Redesigning a minibinder against a bacterial Ada domain protein

The target is a bacterial protein containing an Ada DNA repair metal-binding domain, and the sequence used here may be just one domain of it.

Target sequence: MWKLLDAQGEPSLSREPGRLGGHRRSKVYGRLDCPAALLALSKGGYRQHRVFFIDEPTAISAGFRPCGRCMVAEYRQWNSENRKQETECSSYHH

The starting design is an 86-residue helical minibinder: QSLFERFMNGLMKVVKTGGRSERAVRRRKVLRKQMVDYVSRSGKVSKEDLELYRENLREIRSQPMPSYSAIMRLAQMLILAYFDAQ

Modelled complex:
Amino acid sequence: MWKLLDAQGEPSLSREPGRLGGHRRSKVYGRLDCPAALLALSKGGYRQHRVFFIDEPTAISAGFRPCGRCMVAEYRQWNSENRKQETECSSYHH
Amino acid sequence: QSLFERFMNGLMKVVKTGGRSERAVRRRKVLRKQMVDYVSRSGKVSKEDLELYRENLREIRSQPMPSYSAIMRLAQMLILAYFDAQ
């Protein structure tokens, strides 16, 4: 069983490991194997803030936005829909 | 080289060769073994977390072709547990 966040952002147990990772405080999600995320993990950077999602619709429903570094196309679509102009969004970790 | 550093090196090899090639599958299998060895030798994981990790590892070990997502997810659980115990 795997610990995930559900579409309401609540902890849940799943038979599926999940396909995405996130940062609870910044509300950013991204790829499990994002190099920046793995580097931060290797230095102990997430602690208790690392969360995981089954899929992208779940992460979006939970109020997370896509990472501007490893999910650029998804971030650009999210940014245009939310009328936000971010030139340095890649500084956020997931 | 510490056990954690060896584990991290194996993880980065899996990421670098991701996909379905024989090399990528072999590297996932090697990482799976490293995770089993790490959990078996580490006293830094709580007994409850250890049972959860062993259950997930046992399911992955029974698979002839380990899932990339499962391997990546489990590796990150072990990294978090490592630093939680520091």

The site on the target combines strand residues (W2, K3, L4, R19, R50, F52), helix residues (L38, L41, S42, K43) and loop residues such as M1, P17, G18, L32, D33, G44 and R47. The starting binder meets it mainly through helix 4, from Y68 to F83, with further contacts from helices 1 and 3. Every structure and binding outcome described here comes from computation, not from experiment.

Each variant makes one or two swaps in the template, meaning the best design so far, which at first is the starting design. Swapped positions always belong to the binder.

1. Swapping V to F at position 39 and F to Q at position 83 leaves predicted affinity about the same. Position 39, in helix 2, makes no lasting contact with either side chain. In helix 4, F83 lies against target S42, K43 and G44, whereas Q83 keeps G44 and hydrogen bonds to the S42 backbone. The new bond may offset the lost packing. Neither swap is kept.

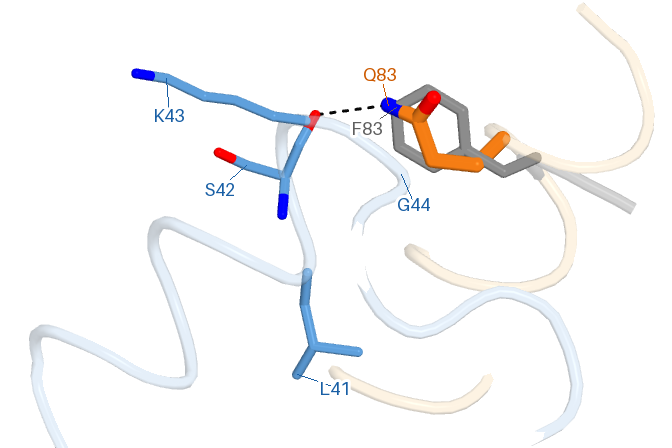
F to Q at position 83, with the old side chain in gray, the new one in orange, and target L41, S42, K43 and G44 in blue. Only one of the repeated predictions is pictured each time, with dashes for its possible hydrogen bonds; the text goes by what most predictions agree on, which may be fewer bonds.

2. R to Q at position 73 is expected to enhance affinity. Both side chains rest on target W2 and F52 and hydrogen bond to the K3 backbone, but glutamine bonds to the backbone of G18 in place of P17. Binder S69 and A70 now settle against target P17, and binder L80 reaches target R47. A shorter, uncharged side chain probably lets helix 4 sit more snugly while still satisfying the target's backbone. This variant becomes the template.

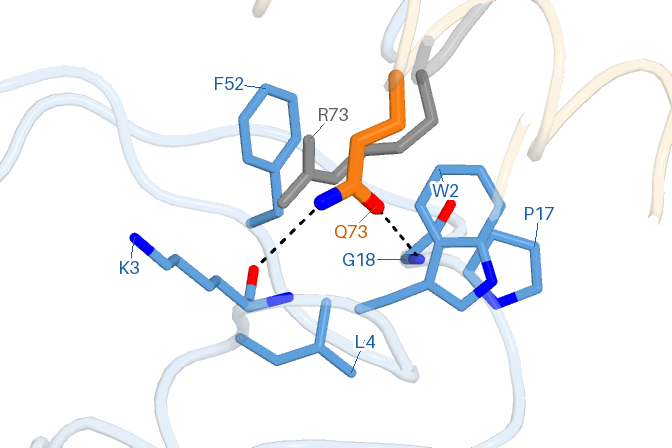
R to Q at position 73, among target W2, K3, P17, G18 and F52.

3. A to Y at position 70, together with Q to F at position 76, brings a large predicted loss. In the template, A70 fits against target W2 and P17, while Q76 hydrogen bonds to target R50 and the L32 backbone and touches L38, L41 and F52. The variant cannot be placed reliably on the target, so its contacts are unknown. Phenylalanine cannot make those bonds, and either ring could crowd the interface. The template stands.

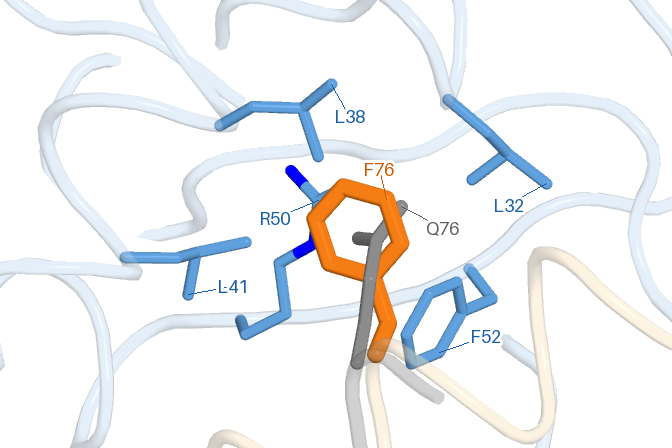
Q to F at position 76, with target L32, L38, L41, R50 and F52.

4. The pair E to D at position 59 and F to V at position 83 is expected to reduce affinity. E59, in helix 3, only grazes target W2 and R15, and D59 has no regular partner. V83 retains target G44 but gives up S42 and K43, and binder L80 loses target R47. Valine may be too short to replace the ring, and its side chain offers no hydrogen bond in return, though the swap at 59 could also contribute. Both are dropped.

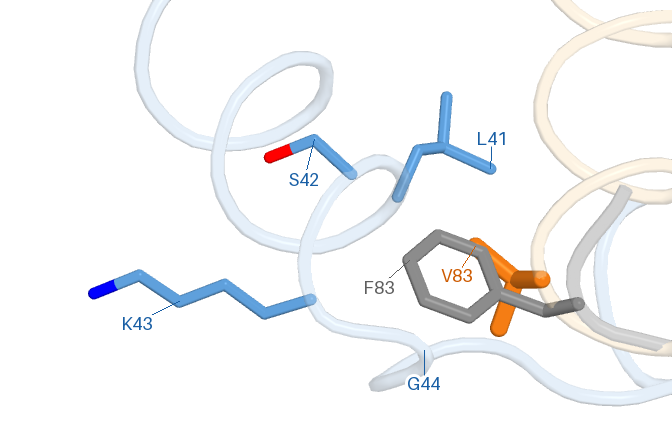
F to V at position 83, beside target L41, S42, K43 and G44.

5. With Q to N at position 76 and F to Q at position 83, predicted affinity holds steady. N76 preserves the hydrogen bonds to target R50 and the L32 backbone but no longer reaches L38, and Q83 again bonds to the target S42 backbone. In helix 1, L11 gains target L38 as M8 leaves target S42. A shorter amide seems tolerable at 76, perhaps because its polar partners stay the same. The template is unchanged.

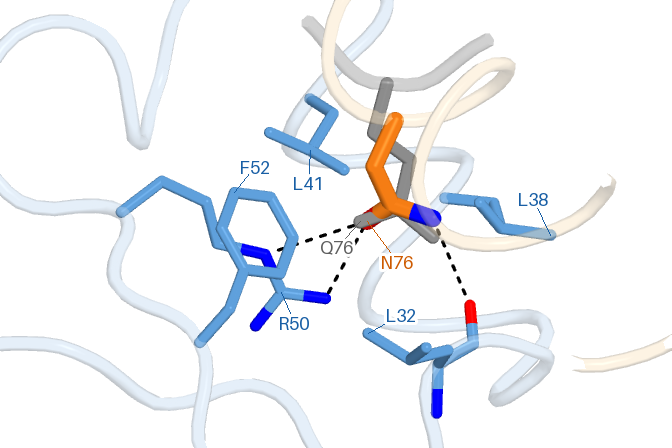
Q to N at position 76, surrounded by target L32, L38, L41, R50 and F52.

6. Combining Q to N at position 76 with F to H at position 83 makes no clear difference to predicted affinity. N76 behaves as before. H83 packs against target S42 and G44 and hydrogen bonds to the backbone of L41, S42 and G44, while binder M8 again loses target S42. The added bonds may be balanced by lost packing, and neither swap is carried forward.

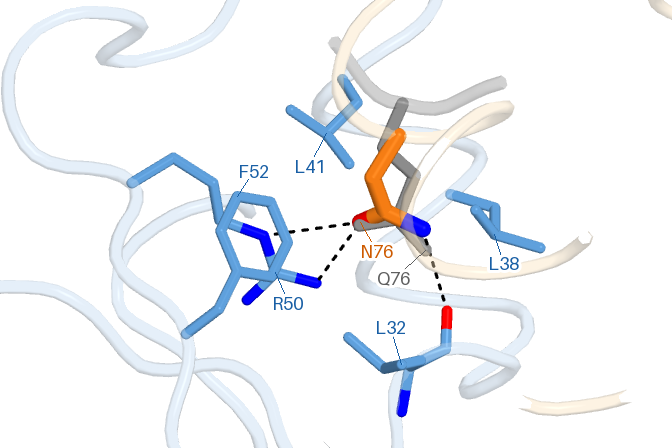
Q to N at position 76 in this variant, with target L32, L38, L41, R50 and F52.

7. M to E at position 77 plus F to H at position 83 yields a predicted gain. In the template M77 only brushes target F52, and E77 lightly touches W2, K3 and F52. H83 keeps the old ring's contact with target K43 and G44 and adds backbone hydrogen bonds to L41, S42 and G44. A ring that can both pack and bond plausibly suits the end of this target helix. Still, histidine brings no gain alongside N76 in variant 6, so the credit stays with the pair. Both swaps enter the template.

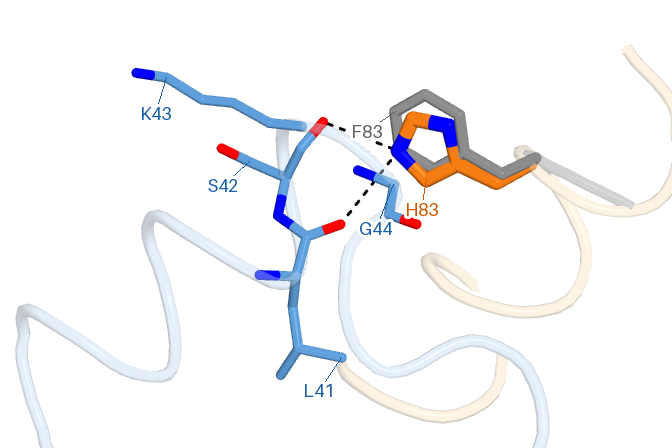
F to H at position 83, next to target L41, S42, K43 and G44.

8. K to R at position 16 is predicted to be neutral. Neither side chain holds a contact with the target from this helix 1 position, and the positive charge is conserved, so the interface has little reason to respond. K16 stays.

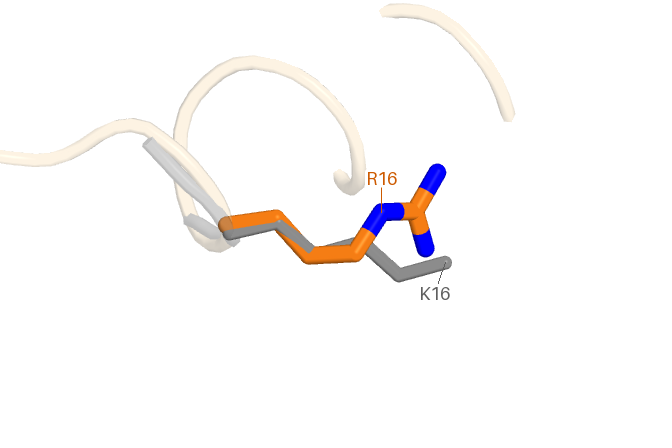
K to R at position 16, with no target residue near enough to be drawn.

9. After S to N at position 69, expected affinity is much as before. Serine touches target P17, and asparagine reaches L32 as well. An extra contact evidently need not be a useful one, perhaps because a polar amide gains little from a leucine. The template keeps S69.

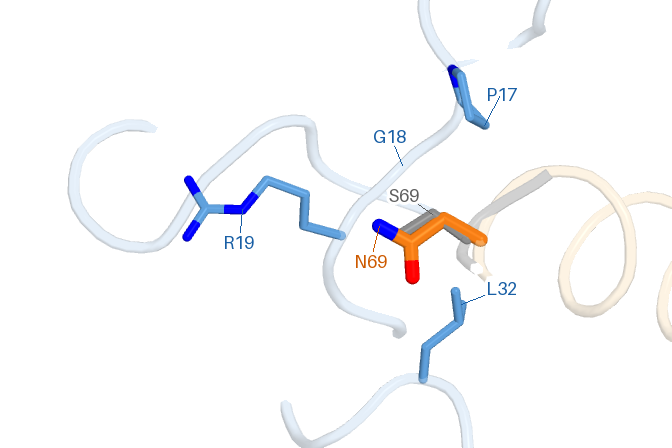
S to N at position 69, near target P17, G18, R19 and L32.

10. E to K at position 55 and E to P at position 77 are together expected to reduce affinity sharply. K55 loses the glutamate's hydrogen bond to the target M1 backbone, and P77 loses the light contacts with target W2, K3 and F52. Binder M8, M12 and V15 also come away from target S42, L38 and D33. Proline lacks the backbone NH that a helix relies on and may distort helix 4, but its effect cannot be separated from the charge reversal at 55. The variant is discarded.

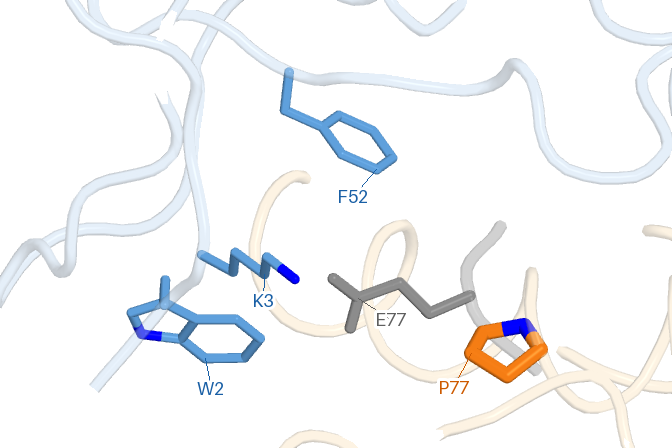
E to P at position 77, with target W2, K3 and F52.

11. L to K at position 80 gives a predicted loss. Leucine lies against both target L41 and R50, whereas lysine keeps only R50. New contacts appear elsewhere, including binder I60 with target W2, but binder M8, V15 and E55 lose their partners. The likely costs are a missing hydrophobic contact and a positive charge placed beside an arginine. L80 is retained.

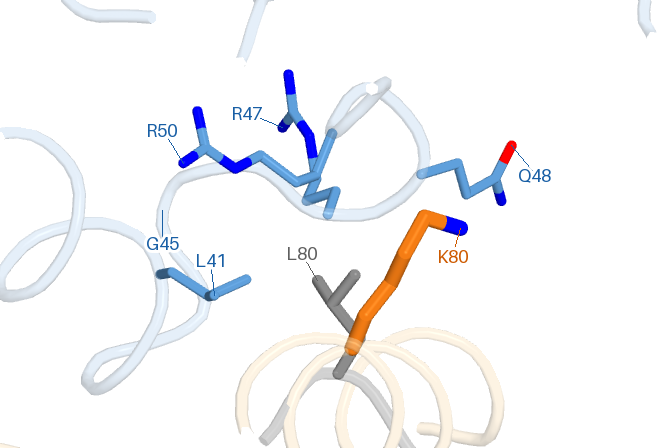
L to K at position 80, near target L41, R47 and R50.

12. Making L to T at position 11 along with D to T at position 49 is expected to enhance affinity. L11 only skims target L38, and D49, in helix 3, forms a salt bridge with target K3. Neither threonine keeps a regular contact. Binder E77 now packs against target F52, while binder M72 and Q76 leave target L38. These contacts do not readily explain the result. The template takes on both swaps.

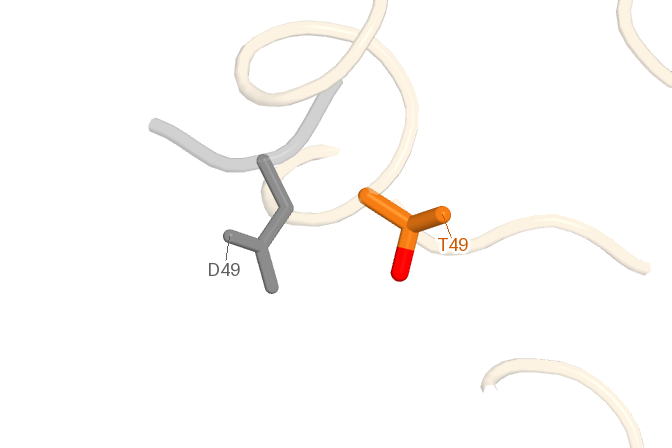
D to T at position 49, with the old binder laid onto the new pose and no target residue close enough to draw.

13. A predicted loss follows from N to I at position 56. Isoleucine still touches target W2, but its side chain cannot replace the asparagine's hydrogen bond to the target M1 backbone. Binder E55 loses its bond there too, and E77 leaves target F52, although M72 and Q76 regain target L38. The polar hold of helix 3 on the start of the target chain appears to be worth more than the recovered packing. N56 remains.

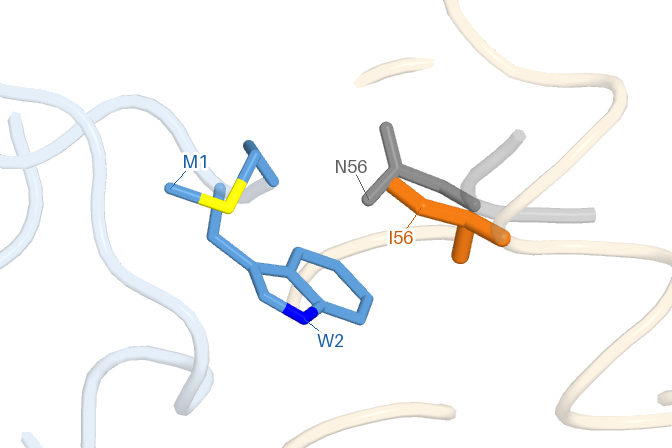
N to I at position 56, beside target M1 and W2.

14. A to W at position 70 with E to I at position 77 produces a large predicted loss. W70 touches the same target residues as alanine, W2 and P17, and position 77 moves from target F52 to W2. Binder Q76 regains target L38, but Q73 loses its bond to the target K3 backbone, and binder M8 and V15 lose their contacts. As in variant 3, a bulky ring at 70 may wedge the surfaces apart, though neither variant tests this alone. Both swaps are rejected.

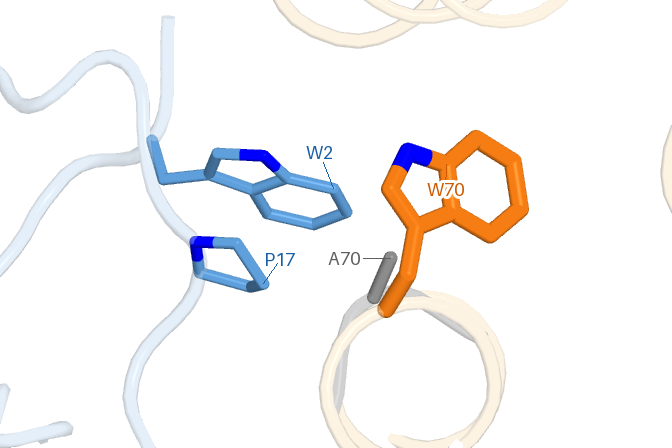
A to W at position 70, against target W2 and P17.

15. L to D at position 80 is expected to reduce affinity greatly. Aspartate forms a salt bridge with target R50 and touches R47, but abandons L41. The binder shifts on the target, and its E55 and N56 lose their bonds to target M1, with N56 also leaving target W2. Since both charges tried at 80 lose L41 and fare worse, hydrophobic packing probably matters more here than charge pairing. The template keeps its leucine.

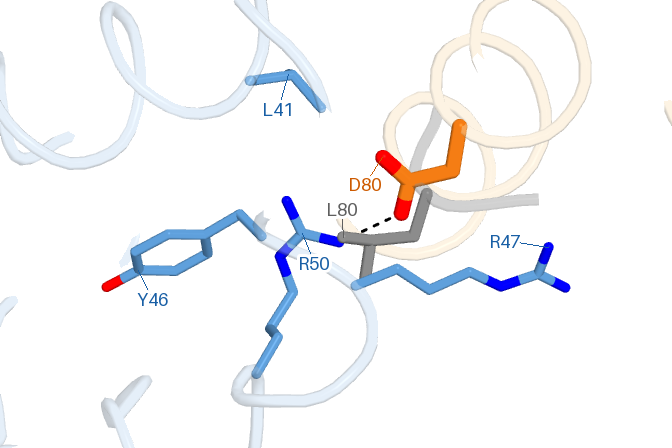
L to D at position 80, with target L41, Y46, R47 and R50.

16. For V to K at position 15, the prediction is a steep loss. Valine rests against target D33, and lysine, despite its complementary charge, finds no stable partner. Binder E5 and M12 pick up target K43 and L39, but binder R20 comes close to the like-charged target R31, and the contacts of binder E55 and N56 with target M1 and W2 disappear. A compact side chain at 15 may help seat the whole binder. V15 stays.

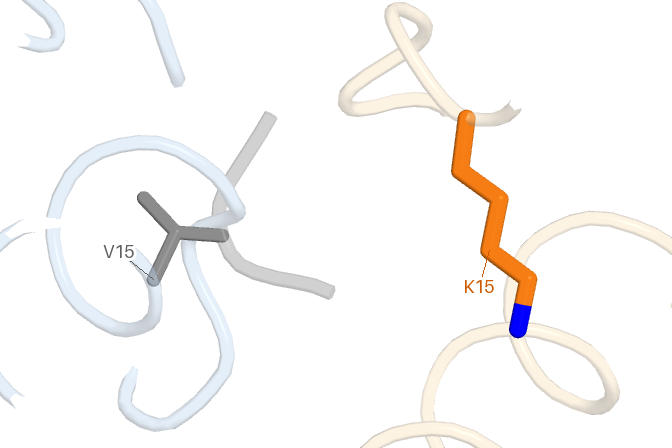
V to K at position 15, with the old binder overlaid on the new pose and no target residue within drawing range.

17. K to R at position 16 combined with T to D at position 49 leaves predicted affinity essentially level. R16 again makes no lasting contact. D49 restores the salt bridge to target K3, and binder M72 and Q76 return to target L38. These contacts seem to matter little on balance, which hints that the gain in variant 12 owes more to position 11 than to 49. The template is not replaced.

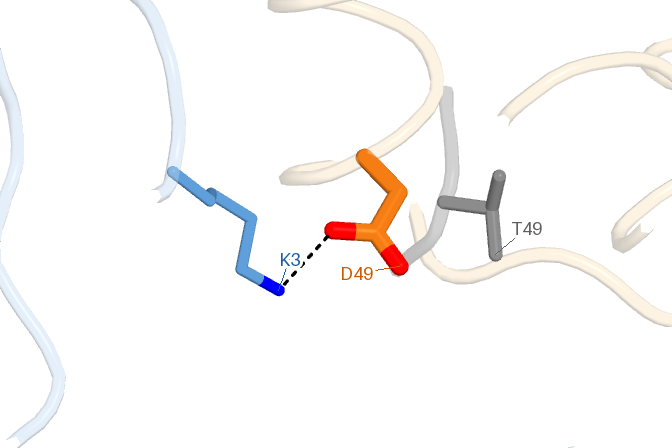
T to D at position 49, with target K3 and the old binder laid onto the new pose.

The best design overall is variant 12: QSLFERFMNGTMKVVKTGGRSERAVRRRKVLRKQMVDYVSRSGKVSKETLELYRENLREIRSQPMPSYSAIMQLAQELILAYHDAQ

It carries L to T at position 11, D to T at position 49, R to Q at position 73, M to E at position 77 and F to H at position 83. Together these amount to a large predicted gain over the start, with a confidently modelled interface.

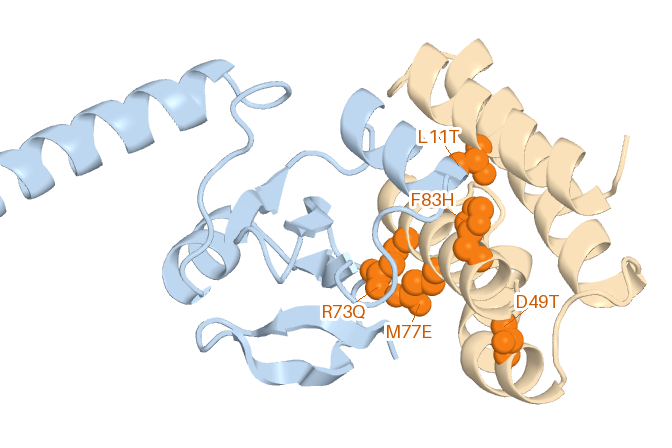
The whole final complex, with the target in pale blue, the binder in pale orange and the side chains that differ from the start as orange spheres.

Against this target, the predictions favor a helix 4 that combines close packing with hydrogen bonds to the target's backbone. Glutamine at 73 lies on target W2 and F52 while bonding to K3 and G18. An amide at 76 links target L32 and R50, and leucine at 80 covers target L41 alongside binder I79. Histidine at 83, bonding around target S42, is favored in combination with glutamate at 77. Position 70, next to target W2 and P17, appears best kept small.

On the flanks, the predictions favor polar E55 and N56 for the target M1 backbone, and a compact V15 against target D33, with binder M8 and M12 resting on the target's helix. Threonines at 11 and 49 are favored as a pair, for reasons the contacts leave unclear. The predictions argue against either charge at 80, lysine at 15 and isoleucine at 56. On the weaker evidence of paired swaps, they also disfavor aromatic rings at 70 or 76, proline at 77, lysine at 55 and valine at 83. The salt bridges tried with target K3 and R50 bring no predicted benefit, so hydrophobic packing and backbone hydrogen bonds deserve priority.